Scientist: The target is a DUF952 domain-containing protein from Gammaproteobacteria.

Target sequence: MKKLYHIVNKSELETILQTQEYTPASLGSEGFVHLAYYEQLQTIISQFFVAATGVCLLEIDPNKLNFEVKNEAPAGIENDGNLYPHLYGPLQTRAVSRVYELTIDSQGNFQEDELEVKLF

Starting minibinder: SPNMTEPERRAVIRVEAKAHLANLMEFFRQKHAKAGDTGVTEAEIEREGRERLRKYLNYEGAGRYFELLDE

A model of the two together, with the target as the first chain:
């Protein structure tokens, strides 16, 4: 199965890695966790993360998720017609296989640097 | 720490949002300059920056913190 990705603020990373499940604010406000396939990251970053700093990327093994992933239109915005993976429940932190820090330039391009972190 | 209180979270988000807005405004200034747009105002640049920041905060599920920019 294709790997999934989730973008988080670096300030939340320590908390995420110290718990067994992570409930991002979007689960309460929108009903799902925002995920992406790797090839969708550029679009998401260009649209939502322009000029952002302190951004981290979680690589997720979909076989270790406990809730349904639905490929759906992005919530609350018009888009290019592509479908994005939405996770309908908390993210099991055991599903995180790698963590990257993202450096995002002024054009919205990004470079990932893998972080050495203790995973489950 | 594994838990951040709401006041602590609010303070962190406020600082980060203000810094992000400044970065967005510089991004839009450079974009307009590169396009040769000499008619753009600072107010228009700030409006564009705030619109983009709102998209970021909403995507993060933190849209309720947008008003911290004005404190």
């Amino acid at each position: 199965m294709k790997k999934l990705y989730h973008i988080v603020n670096k300030s939340e990373l320590e908390t995420i890695l110290q718990t067994q499940e992570y409930t991002p604010a979007s689960l309460g406000s929108e009903g799902f966790v925002h995920l992406a396939y790797y090839e969708q990251l550029q679009t998401i970053i260009s649209q939502f993360f322009v000029a952002a700093t302190g951004v981290c990327l979680l690589e997720i093994d979909p076989n270790k998720l406990n809730f349904e992933v639905k490929n759906e239109a992005p919530a609350g915005i018009e888009n290019d017609g592509n479908l994005y993976p939405h996770l309908y429940g908390p993210l099991q932190t055991r599903a995180v296989s790698r963590v990257y820090e993202l450096t995002i330039d002024s054009q919205g391009n990004f470079q990932e640097d893998e972080l050495e972190v203790k995973l489950f | 720490s594994p838990n951040m209180t709401e006041p602590e979270r609010r303070a962190v988000i406020r600082v980060e949002a203000k810094a992000h807005l400044a970065n967005l405004m510089e991004f839009f200034r450079q974009k307009h300059a590169k396009a040769g747009d000499t008619g753009v105002t600072e107010a228009e640049i700030e409006r564009e920056g705030r619109e983009r920041l709102r998209k970021y905060l909403n995507y993060e599920g933190a849209g309720r913190y947008f008003e911290l920019l004005d404190e």

All structures and binding effects here are computed rather than measured.

The first candidate changes P to Q at binder position 2, a loop proline whose backbone hydrogen-bonds to target T15. Does that help, hurt, or make no difference?

Colleague: It is predicted to be about neutral, so the starting design remains the parent. Q2 rests against target T19 instead, while binder N23 gains packing against target A51 and binder K55 leaves target F48. The T15 bond appears dispensable.

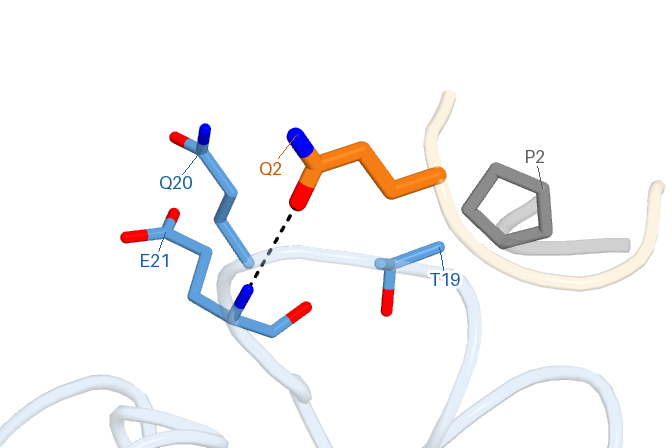
P to Q at position 2 near target T19, Q20 and E21, with the old binder laid onto the new pose, the old side chain gray, the new one orange and target residues blue. Here and below, any dashes link polar atoms that lie close in one sampled model; the text follows the consensus of the predictions, so the two can differ.

Scientist: H20, in the binder's first helix, hydrogen-bonds to the backbone of target V50 and lies against A51 and A52. Does H to D at position 20 make a weaker binder?

Colleague: Yes, weaker in the prediction, and no reliable pose emerges. Aspartate is short and negatively charged, so it probably cannot reproduce the ring's mix of hydrogen bonding and packing.

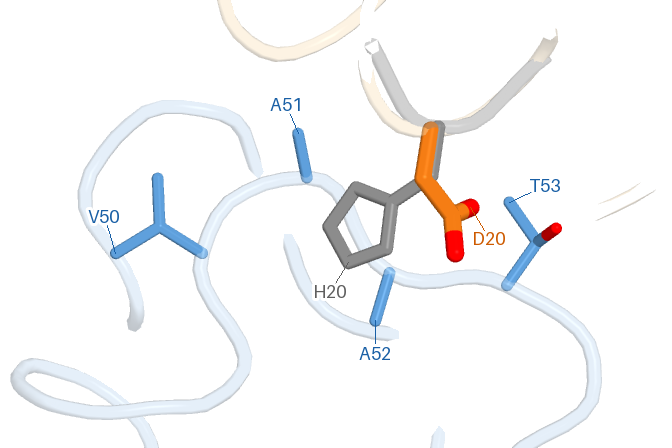
H to D at position 20, laid onto the parent's pose, with target V50, A51, A52 and T53.

Scientist: N23, on the same helix, hydrogen-bonds to the backbone of target A51. How does N to R at position 23 change binding?

Colleague: It greatly boosts predicted binding, and this candidate becomes the parent. R23 keeps the A51 bond, and binder F27 picks up target Q107. Arginine's reach may suit this target loop better, though the contacts hardly explain so large a gain.

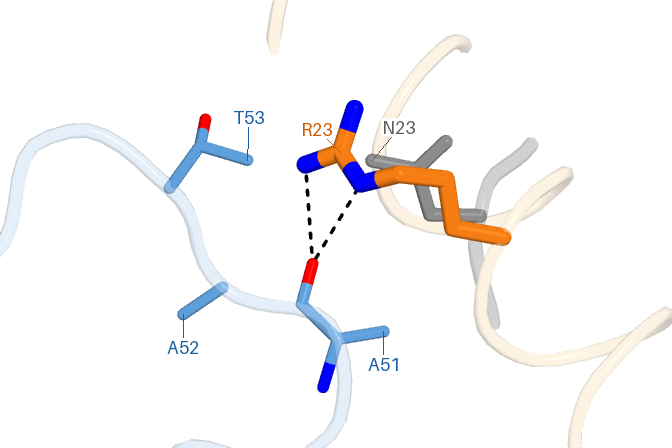
N to R at position 23, beside target A51, A52 and T53.

Scientist: Back to the binder histidine that meets target V50, A51 and A52. Does H to L at position 20 sacrifice binding strength?

Colleague: Yes, a great deal of predicted strength, and the binder can no longer be placed with confidence. Leucine offers bulk but no side-chain hydrogen bond. Since aspartate also loses, the site seems to want histidine's shape and polarity together.

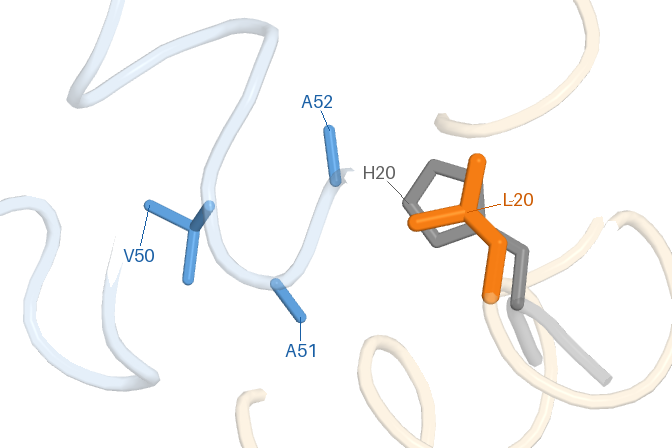
H to L at position 20, with target V50, A51 and A52.

Scientist: K34, in the binder's first helix, only grazes target Q107. Does K to E at position 34 enhance affinity over the parent?

Colleague: No, predicted affinity is comparable, and the parent stays. E34 makes no lasting target contact, although binder R52 gains packing against target V50. This position is probably too peripheral for its charge to matter.

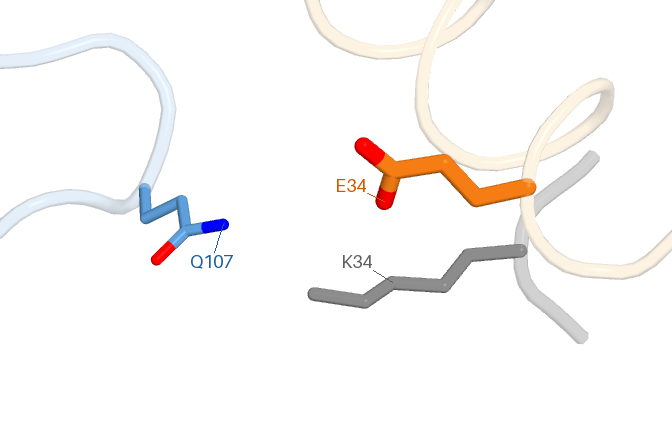
K to E at position 34, with target Q107.

Scientist: In the parent's second helix, R52 hydrogen-bonds to the backbone of target S46. How would you rate R to Q at position 52?

Colleague: It helps in the prediction and is carried forward. Q52 bonds to the backbone of target Q47 and nestles against V50. Binder R23 gains packing with target T53, while binder F27 loses target Q107. A smaller, uncharged side chain may be easier to accommodate here.

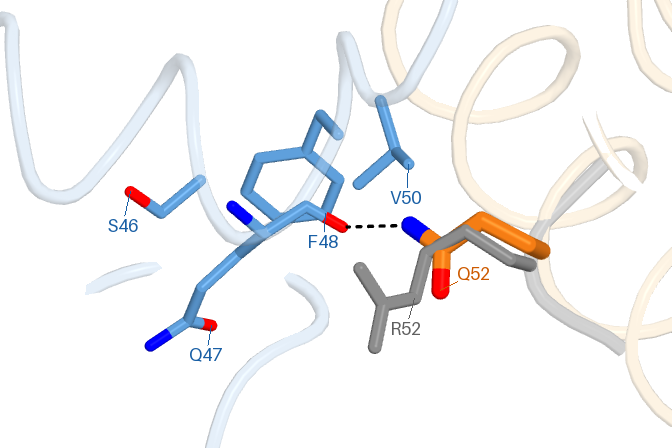
R to Q at position 52, near target S46, Q47, F48 and V50.

Scientist: Binder R23 now hydrogen-bonds to the target's A51 backbone and to T53, which it also leans on. Does R to H at position 23 weaken binding?

Colleague: Yes, computed binding is far weaker. H23 only brushes A51 and T53, and binder H20 loses its packing with A51, though the backbone of binder Y59 gains a bond to target H34. Like asparagine, histidine probably lacks the reach to engage this loop fully.

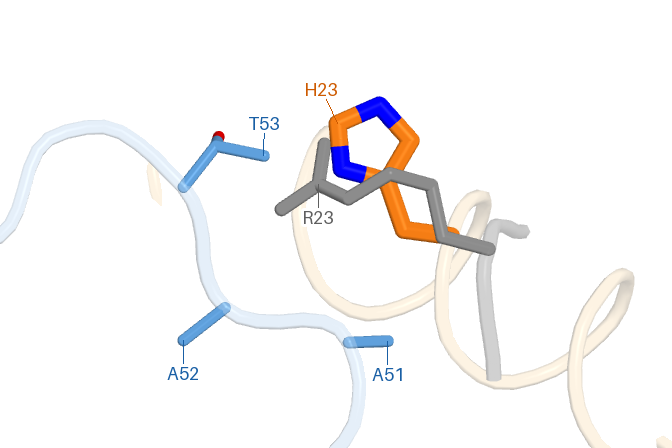
R to H at position 23, with target A51, A52 and T53.

Scientist: Y59, in the binder's second helix, sits against target H34, I44, F48 and F49. What does Y to Q at position 59 do to binding?

Colleague: It erodes predicted binding. Q59 retains only F48 and F49. Binder Y56 gains contacts with target N9 and A52, but binder Q52 leaves target V50, and binder E60 leaves F49 and lies near the like-charged target E12. Glutamine likely covers this largely hydrophobic patch less well than an aromatic ring.

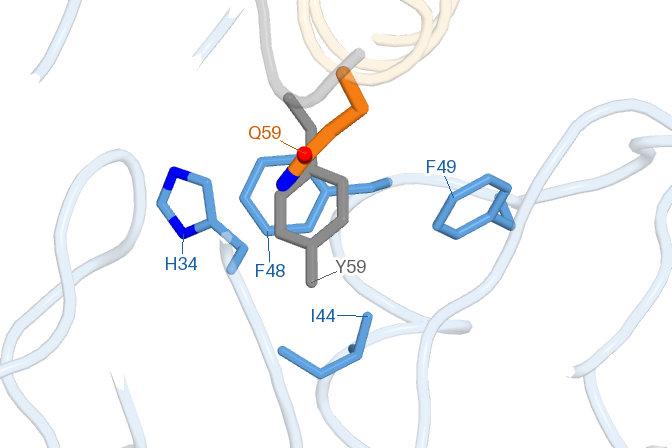
Y to Q at position 59, among target H34, I44, F48 and F49.

Scientist: Binder Q52 bonds to the target's Q47 backbone and touches V50. Does Q to A at position 52 cost binding strength?

Colleague: No, modelled strength is roughly preserved, though the parent keeps glutamine. The alanine has no persistent target contact. That suggests the earlier gain here owes more to removing arginine than to the contacts glutamine makes.

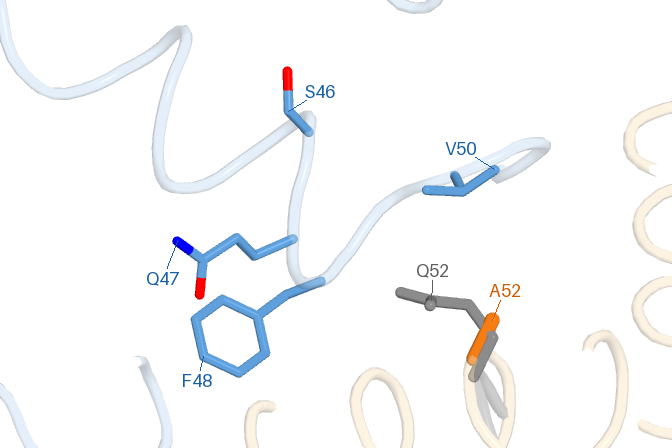
Q to A at position 52, with target S46, Q47, F48 and V50.

Scientist: G61, in a binder loop, lightly touches target A25, S26 and S29. Does G to V at position 61 improve on the parent's affinity?

Colleague: No, expected affinity is sharply diminished. V61 finds no stable contact, and binder E60 loses target F49, although binder Y56 gains a hydrogen bond to target N9. The loop may need glycine's small size or its backbone flexibility.

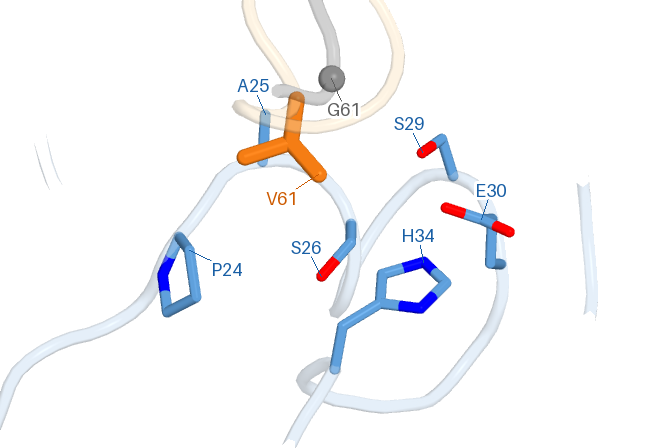
G to V at position 61, near target P24, A25, S26, S29, E30 and H34.

Scientist: R9, in the binder's first helix, has no consistent contact with the target. Is R to L at position 9 helpful, harmful or neutral?

Colleague: Neutral, by the prediction, and the parent is unchanged. L9 does not engage the target either, which probably explains why losing the charge matters so little.

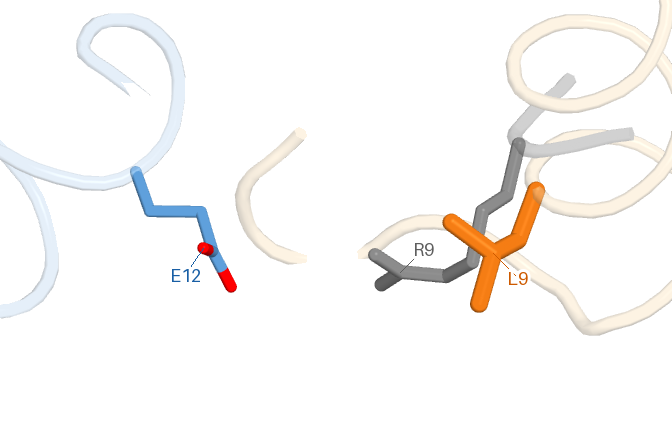
R to L at position 9, with target E12.

Scientist: Take the binder tyrosine against target H34, I44, F48 and F49 again. Does Y to S at position 59 give a weaker binder?

Colleague: Yes, it is predicted to be much weaker. S59 keeps only F48 and F49, and the binder shifts its pose, with its Y56 reaching target A52 and its R23 losing packing with target T53. Both replacements give up H34 and I44, suggesting that a large ring is needed to span the patch.

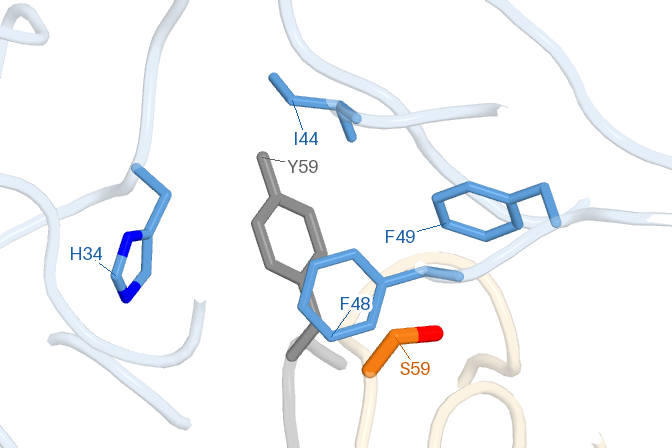
Y to S at position 59, with target H34, I44, F48 and F49.

Scientist: L24, in the binder's first helix, rests on target V50 and A51. Is binding strength sacrificed by L to F at position 24?

Colleague: Yes, the predicted loss is large, and no trustworthy pose remains to read contacts from. Both residues are hydrophobic, so the likely trouble is shape: a bigger, rigid ring may not fit where leucine does.

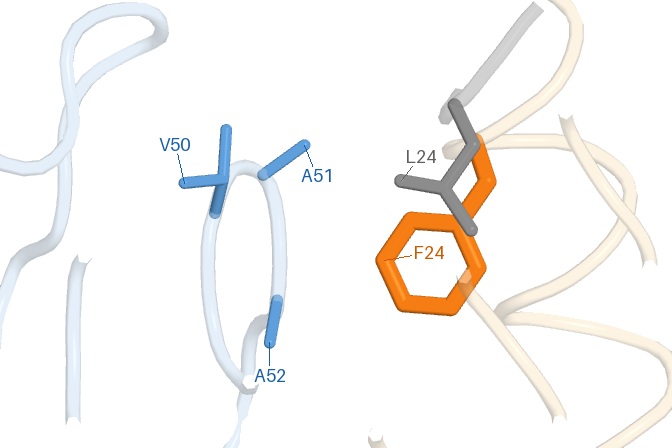
L to F at position 24, beside target V50, A51 and A52.

Scientist: E60, in the binder's second helix, lies against target F49. Does E to Q at position 60 enhance affinity over the parent?

Colleague: Yes, predicted affinity is enhanced, and this becomes the parent. Q60 keeps the F49 contact, and binder Y56 gains a hydrogen bond to target N9. That bond also appears in losing candidates, so it is no guarantee. Removing a negative charge beside a hydrophobic ring may be what helps.

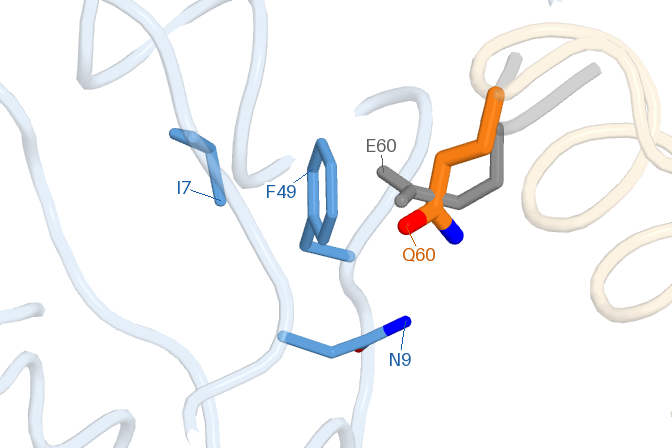
E to Q at position 60, with target I7, N9 and F49.

Scientist: Nearby on that helix, N58 just skims target E30. How does N to L at position 58 affect binding?

Colleague: It severely erodes modelled binding. L58 presses against target E30 and G76, and binder F27, K55 and Y59 gain contacts with target A51, I77 and H6, respectively. However, binder R23 lets go of target T53, and binder Q52 loses its bond to target Q47. Putting a greasy group against a charged one while disturbing R23 may outweigh the additions.

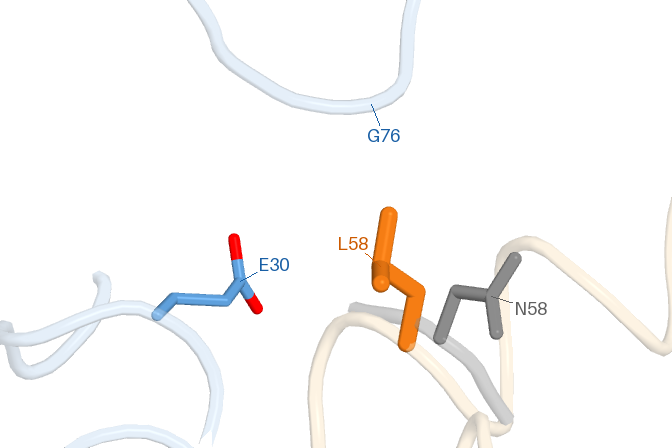
N to L at position 58, near target E30 and G76.

Scientist: F27, in the binder's first helix, contacts target V50 and S106. Does F to Q at position 27 help, hurt, or neither?

Colleague: Neither, according to the prediction, so the parent keeps phenylalanine. Q27 lies against target A51 and S106, and binder Q60 gains a hydrogen bond to target N9. An aromatic ring seems optional here.

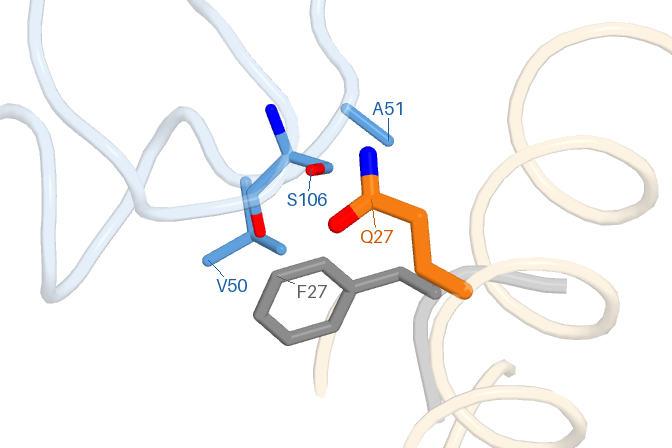
F to Q at position 27, with target V50, A51 and S106.

Scientist: Which design comes out best overall?

Colleague: The one combining N to R at position 23, R to Q at position 52 and E to Q at position 60. It is predicted to bind far better than the start, and its interface is modelled with confidence.

Its sequence: SPNMTEPERRAVIRVEAKAHLARLMEFFRQKHAKAGDTGVTEAEIEREGREQLRKYLNYQGAGRYFELLDE

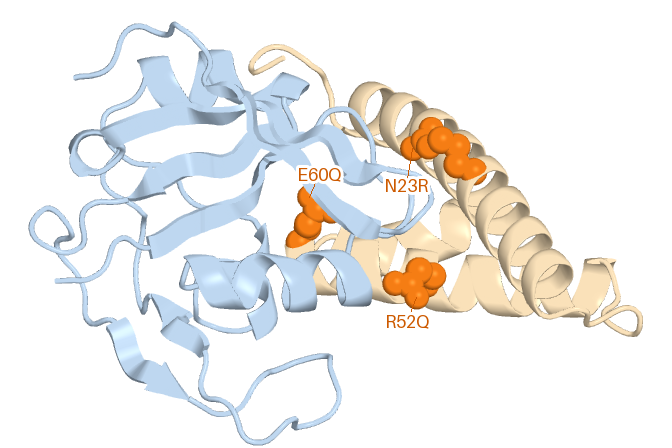
The whole final complex, with the target pale blue, the binder pale orange and the side chains that differ from the start as orange spheres.

Scientist: So what does this target want from a binder?

Colleague: The predictions favor two helices gripping the target's stretch from Q47 to T53. On the binder's first helix, they favor histidine at 20 to bond to the target's V50 backbone, a long arginine at 23 to reach target A51 and T53, and leucine at 24 to fit against target V50 and A51.

On the second helix, they favor tyrosine at 59 across target H34, I44, F48 and F49, with uncharged residues nearby: glutamine or alanine at 52 and glutamine at 60. Binder K55 and Y56 also cover target F48, though no mutation tests them. Binder positions 2, 9, 27 and 34 tolerate the substitutions tried.

The predictions argue against aspartate or leucine at 20, shorter side chains at 23, smaller ones at 59, phenylalanine at 24, leucine at 58, and valine in place of the loop glycine at 61. Added contacts alone do not ensure better predicted binding.